The target is a FabA-like domain protein from Paenibacillus.

Target sequence: MLLRLGGMHDSKMIEIRERSALVNMLPHQPPFRFVDHVTDYAAGKELKASFYPEPLREVLGDQQHPPASVLIEGLAQTAVIFVQLETDPLQPHEIPLLGKVEASIDGRVDWNAVISYKVTPIRLGRSQAALHGEVWANGERAICATLYVAISGREEKGVIA

Starting minibinder sequence: GVTIYPLSEDNVIEIEYKDKIYEIMPDLFVVVEEGETEEEAKEKTKEIIKKLIDKAIKKIKEQ

Modelled complex:
């Protein structure tokens, strides 16, 4: 019975109280989730998150550095969290669609460094969003990107044939 | 710049183990770096995905 409303259930305030669990807004799970924590959120302005890649070294240790494929996916996952916070959380039948990424890769990161993702909006909308994203480690920017994201419903039948 | 695109039109895998269904979303981007062909980058990305899927399966079986 939720009759004691008081403004406590303004939907945007609920998300602030649960910042440490915001990565659970992703449908991705380890070992395919490349974001550990949201570290800062400024509504309408930016989202920051962190990722520690060293545990993946157990599986991917034949790579001298964390692969750029993984880092760009983690940046895209950060963007998906931001879009949900700025619009609406994913519904059970919705999936994030990640399209074009335009990026420059200016450096590599070490396996034992904490990676910081930063996303800022260029255009926000649920059917189409464009974001600027950056990957940082040890105080240096390794990747700078423009990401294009959509959240779309999938049909229950005929989606995968 | 580099060429970057998402890998896969089949981006959800279901694994059934001991009457439970686990979903894996093995999303990665292909990043074609300087000195690589697109096919080389795609194969490298597929290998990474396979290793991560194997890890996911091992974790499912270990519970």

Every structure described here, and every gain, loss or lack of change in binding, is computed rather than measured.

## Step 1: L52->Y

With L52->Y, predicted binding goes down sharply. In the starting design, which is the first template, L52 lies on the binder's helix and nestles among target P31, F32, F34 and L60. The tyrosine variant cannot be placed reliably on the target, so its contacts are unknown. A rigid ring with a polar tip probably fits this hydrophobic pocket poorly. The template keeps leucine.

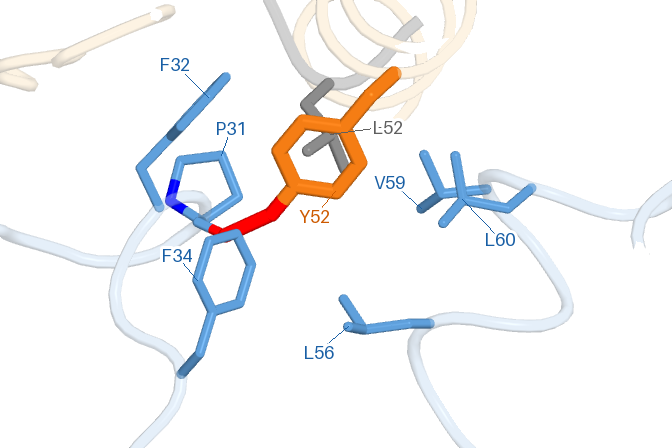
L52->Y beside target P31, F32, F34 and L60, with the old side chain gray, the new one orange and target residues blue. Each close-up shows one of several predicted models, with close polar atoms joined by dashes; the text follows the consensus of the predictions, so the two can differ.

## Step 2: M25->L + F29->P

Here M25->L + F29->P is examined, and predicted binding is enhanced. On the binder's third strand, leucine 25 keeps methionine's contact with target P27 and adds H28. In the following loop, proline 29 lies against target S69, I72, E73 and L98, giving up phenylalanine's reach to A76 and V101 and its backbone hydrogen bond to S69. Binder V12 gains target I95, while binder D27 loses H28. Proline may stiffen the loop, but the gain cannot be assigned to either substitution. Both enter the template.

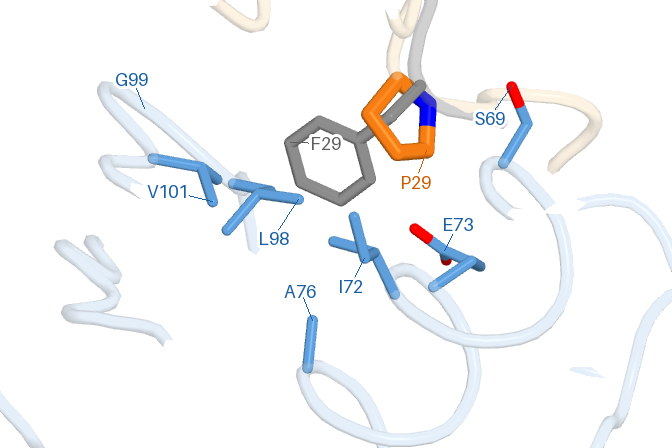
F29->P with target S69, I72, E73, A76, L98 and V101.

## Step 3: D19->G

The mutant D19->G is classed as affinity-neutral in the prediction. Position 19 is in a binder loop, and neither residue makes lasting contact with the target, which probably explains why removing the charge matters so little. The template is unchanged.

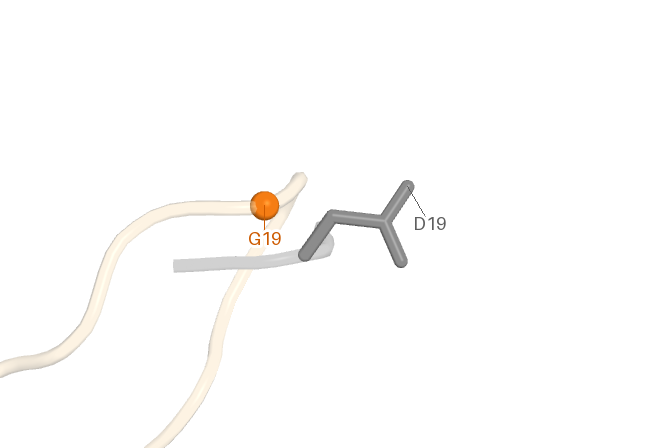
D19->G, with no target residue near enough to be drawn.

## Step 4: P26->T

The binder is modified through P26->T, and its predicted affinity holds steady. Threonine rests against target F32 just as proline does, suggesting that this loop position does not need the ring. Elsewhere, binder E33 trades a salt bridge with target R108 for a hydrogen bond to the backbone of A68. The substitution is not kept.

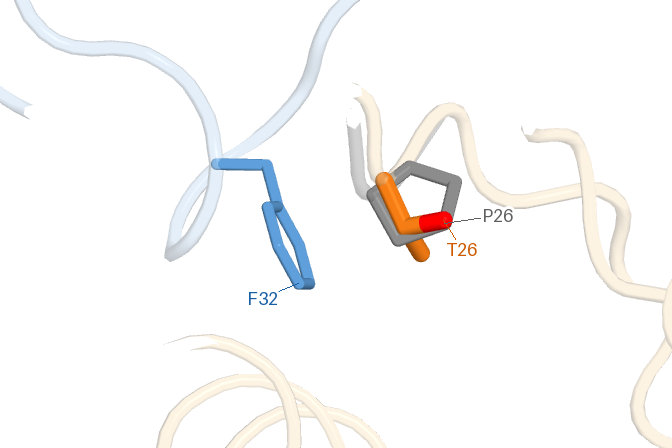
P26->T next to target F32.

## Step 5: L52->K

According to the prediction, L52->K makes the binder far worse at holding the target. Leucine's contacts with target F32 and F34 give way to a complex with no dependable arrangement. Burying a charge between aromatic rings is likely to be costly. Together with tyrosine, this suggests a pocket that wants a compact, wholly nonpolar side chain. L52 stays.

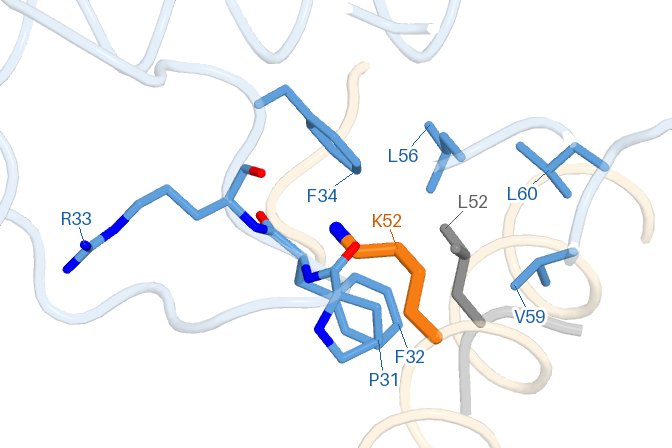
L52->K, overlaid on the template's pose, near target P31, F32, F34 and L60.

## Step 6: I4->R + P6->M + L52->W

Under I4->R + P6->M + L52->W, computed binding drops steeply. In the template, I4 on the first strand grazes target V101, loop residue P6 has no persistent partner, and L52 meets target F32 and F34. The variant finds no trustworthy binding position. An oversized tryptophan would fit the earlier results at 52, although arginine beside a nonpolar surface could also contribute. None of the three is kept.

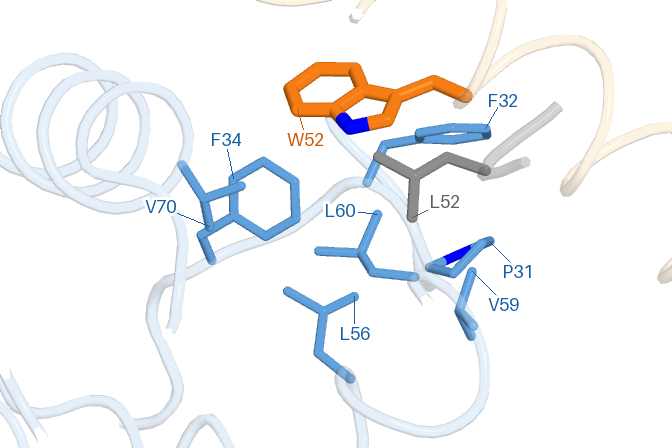
L52->W among target P31, F32, F34, L60 and V70.

## Step 7: L25->A

Next comes L25->A, which diminishes predicted binding. Leucine reaches target P27 and H28, whereas alanine holds no regular contact, and binder V12 also loses target I95. This single substitution suggests that position 25 needs enough nonpolar length to span the gap from its strand to the target loop. The template retains L25.

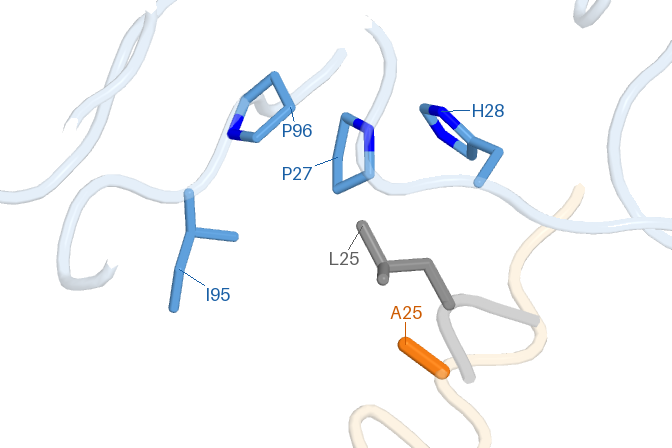
L25->A with target P27, H28, I95 and P96.

## Step 8: G1->Y + V30->L + E33->W

The mutant G1->Y + V30->L + E33->W is predicted to be strongly affinity-reducing. In the template, N-terminal G1 only brushes target A103, V30 on the fourth strand makes no lasting contact, and loop residue E33 forms a salt bridge with target R108. No reliable complex emerges for the variant. Tryptophan cannot form that bridge and all three substitutions add bulk, but the cause is unresolved. The template stands.

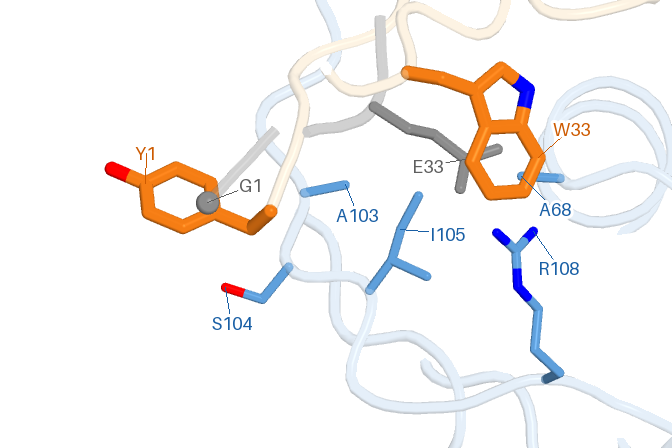
E33->W and G1->Y, overlaid on the template's pose, near target A68, A103, I105 and R108.

## Step 9: P26->A + E34->D + I49->R

When the binder is altered by P26->A + E34->D + I49->R, its predicted affinity rises. Alanine 26 preserves the contact with target F32, and binder loop position 34 stays clear of the target with either acid. On the helix, isoleucine 49 only skims F32, while arginine lies firmly against it. Its long side chain and positive charge can both suit an aromatic ring, though its role is not isolated here. Binder V2 also gains target A103, while binder V12 loses I95. All three substitutions join the template.

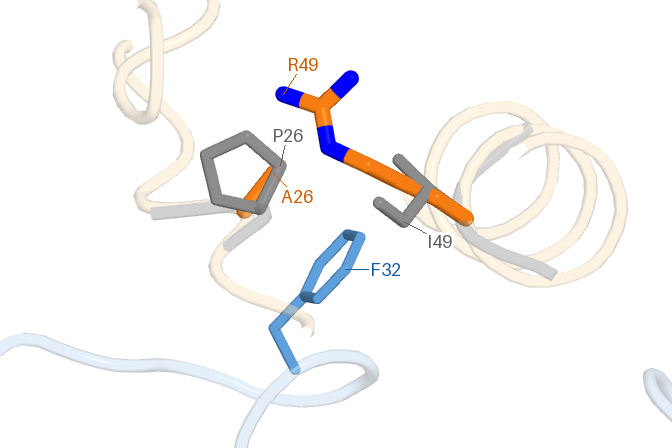
P26->A and I49->R beside target F32.

## Step 10: A26->M + P29->T + V30->T

The prediction is that A26->M + P29->T + V30->T leaves the binder much worse at holding the target. Methionine 26 still meets target F32. In this template, P29 makes a backbone hydrogen bond to target S69 and sits against S69, I72, E73 and L98; threonine keeps only glancing contacts with S69, L98 and V101. Position 30 loses its light touch on S69. Loosening at 29 is the most visible change and a plausible cause, but it is not tested alone. The set is dropped.

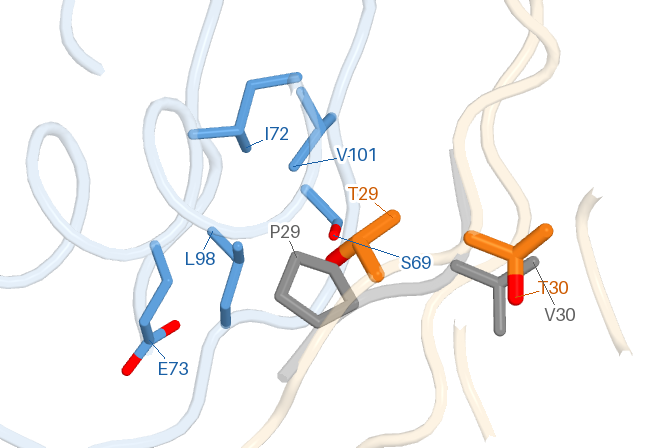
P29->T and V30->T with target S69, I72, E73, L98 and V101.

## Step 11: I48->V

With I48->V, predicted binding stays put. The shorter helix residue keeps target L60 but no longer reaches P67, and binder E33 picks up target A68. Contact with P67 therefore seems dispensable, or easily offset. The template keeps I48.

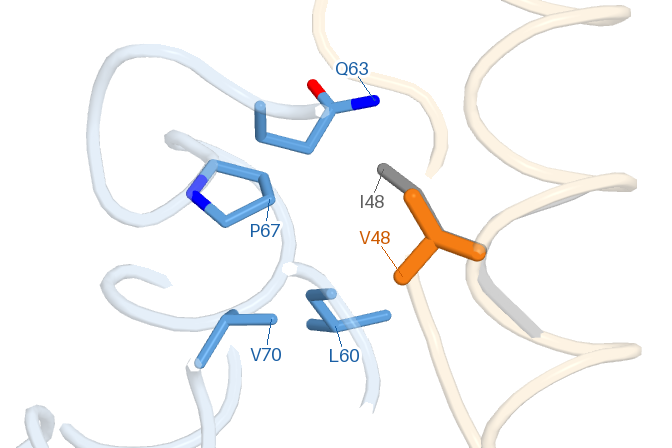
I48->V near target L60, Q63, P67 and V70.

## Step 12: K44->Y

Here K44->Y is examined, and computed binding is essentially unaffected. Lysine on the binder's helix just grazes target Q63, whereas tyrosine leans on it and forms a hydrogen bond. Meanwhile binder K51 exchanges its salt bridge with target D62 for a hydrogen bond to the backbone of L60. These changes may cancel, and polar contacts near solvent often add little. K44 remains.

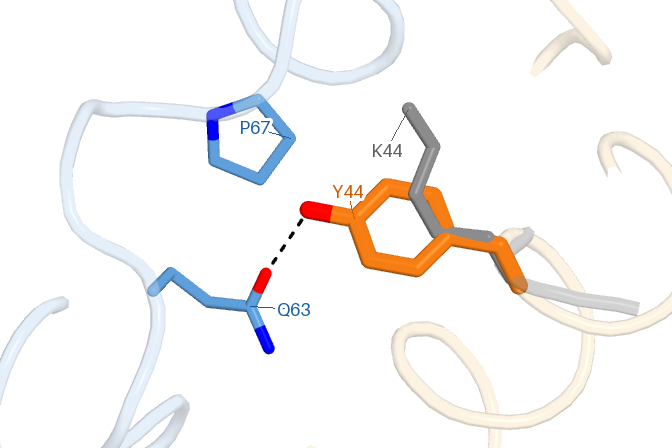
K44->Y with target Q63 and P67.

## Step 13: N11->Q + T45->S + K55->M

For the mutant N11->Q + T45->S + K55->M, the predicted classification is affinity-neutral. Loop position 11 stays marginal, brushing target I95 and P96 as well as L97, and helix position 45 loses a faint contact with target S69. Methionine 55, also on the helix, keeps lysine's contacts with target P31 and V59 but lacks its salt bridge to E58. Binder P29 loses its hydrogen bond to S69. The nonpolar stem at 55 may matter more than the charge. The template does not change.

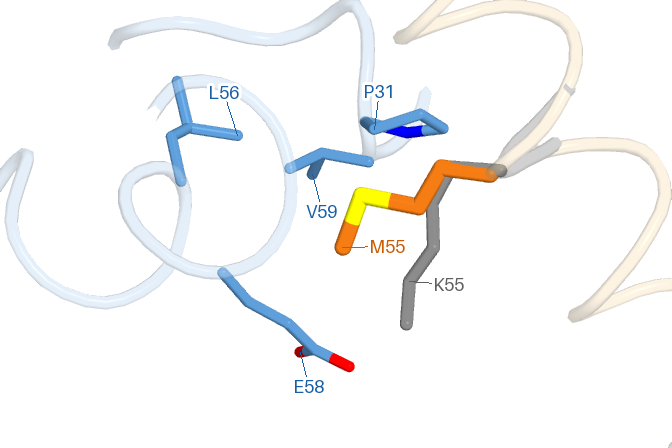
K55->M beside target P31, L56, E58 and V59.

## Step 14: V30->Q + R49->F

Through V30->Q + R49->F, the binder's predicted affinity falls. Glutamine 30 touches target S69 as lightly as valine does, and phenylalanine 49 still contacts target F32. However, binder L52 loses target P31 and F34, and binder V2 loses A103. A rigid ring one helical turn from L52 might shift it out of its pocket, although glutamine could share responsibility. Neither is carried forward.

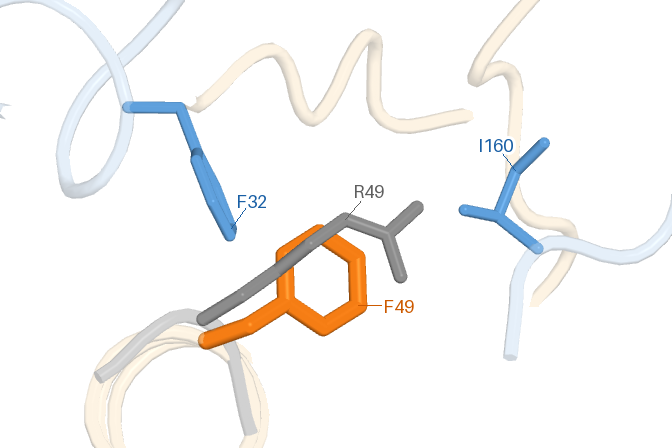
R49->F with target F32 and I160.

## Step 15: V2->L + A26->I + E33->T

According to the prediction, V2->L + A26->I + E33->T greatly weakens the binder's hold on the target. Near the N-terminus, leucine 2 keeps valine's backbone hydrogen bond with target A103 and its contact with I105, but no longer fits snugly against A103. Threonine 33 only skims I105, which glutamate rests on in this template. Isoleucine 26 still meets target F32, yet binder R49 loses F32 and binder L52 loses P31. Crowding around F32 is one possible explanation among several. The template is retained.

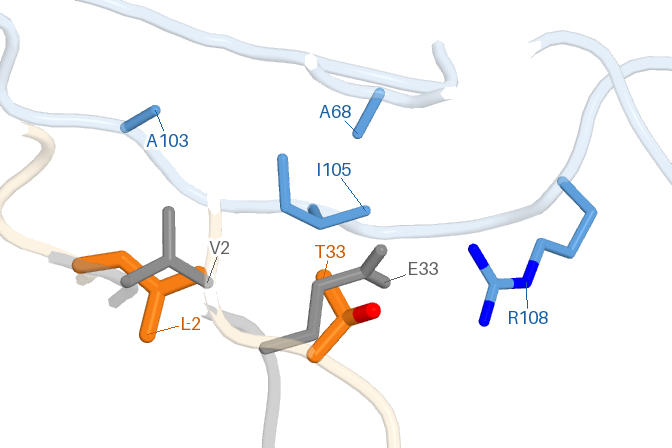
V2->L and E33->T near target A68, A103, I105 and R108.

## Step 16: V12->I

With V12->I, predicted binding goes up. On the binder's second strand, valine has no lasting target contact in this template, whereas isoleucine reaches target I95 and R154. Binder E14 gains a salt bridge with target K157, and binder I21 also settles against K157. The extra carbon appears to close a small nonpolar gap and may help seat the target's C-terminal tail along the binder's sheet. I12 enters the template.

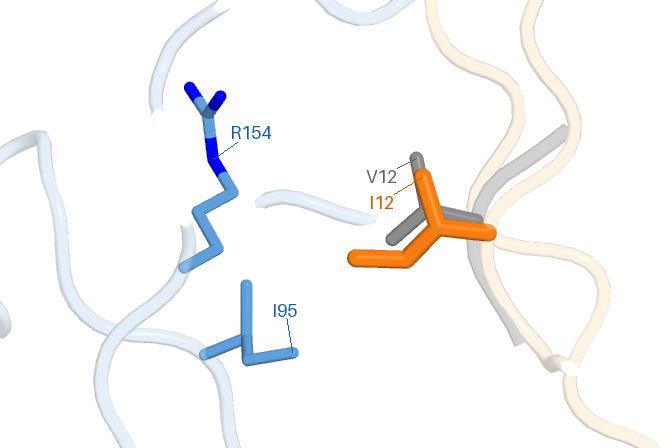
V12->I with target I95 and R154.

## Step 17: E23->D + E33->D + I53->W

Here E23->D + E33->D + I53->W is examined, and predicted binding is greatly diminished. E23, on the third strand, forms a salt bridge with target R154, hydrogen-bonds to the backbone of K157 and G158, and pairs its own backbone with V159 and A161. Aspartate keeps only the salt bridge. D33 loses the bridge to target R108, and on the helix W53 merely brushes target F32, which isoleucine contacts well. Binder I12 and E14 also lose contacts with the tail. The shorter acids probably lack reach, but the three effects cannot be separated. None is kept.

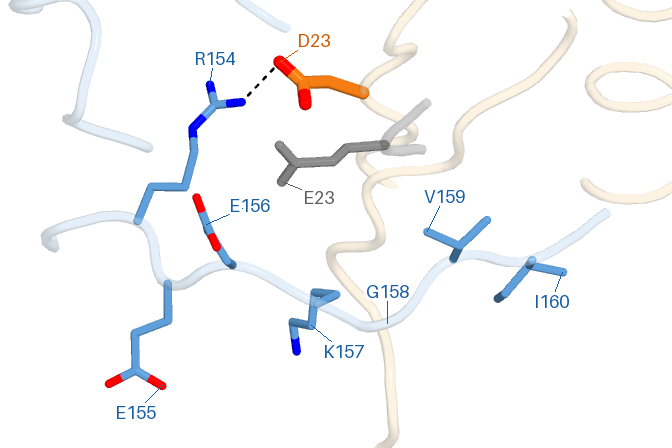
E23->D beside target R154, K157, G158 and V159.

## The final design

The best design overall is the template from step 16, carrying V12->I + M25->L + P26->A + F29->P + E34->D + I49->R. It is predicted to bind far better than the starting design, and its interface is modelled with confidence.

Final sequence: GVTIYPLSEDNIIEIEYKDKIYEILADLPVVVEDGETEEEAKEKTKEIRKKLIDKAIKKIKEQ

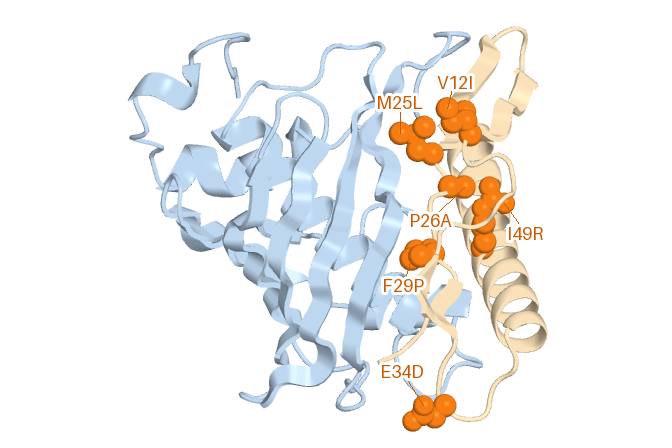
The whole final complex, with the target pale blue, the binder pale orange and side chains that differ from the start as orange spheres.

## What the target wants

The predictions favor a closely fitted nonpolar core around target P31, F32, F34 and L60. Binder position 52 is best served by leucine, with tyrosine and lysine each predicted to be very damaging. Binder I24, A26, R49 and I53 surround target F32. Small residues suit position 26, while larger ones there, and aromatics at 49 or 53, appear only in combinations with weaker predicted binding.

In the central loop, the favored arrangement has binder L28 against target F34, S69 and V70, and P29 against S69, I72, E73 and L98. Just before it, position 25 needs the reach of leucine toward target P27 and H28, and alanine should be avoided. Binder V2 and I4 cover the target surface formed by I72, V101, A103 and I105.

Toward the target's tail, the predictions favor isoleucine at binder position 12, with E14 and E23 pairing with target K157 and R154, and the third strand making backbone hydrogen bonds to V159 and A161. Full-length glutamates at 23 and at 33, which faces target R108, look safest, although neither is tested alone. Binder positions 11, 19, 44, 45, 48 and 55 tolerate the substitutions tried, without any predicted gain in binding.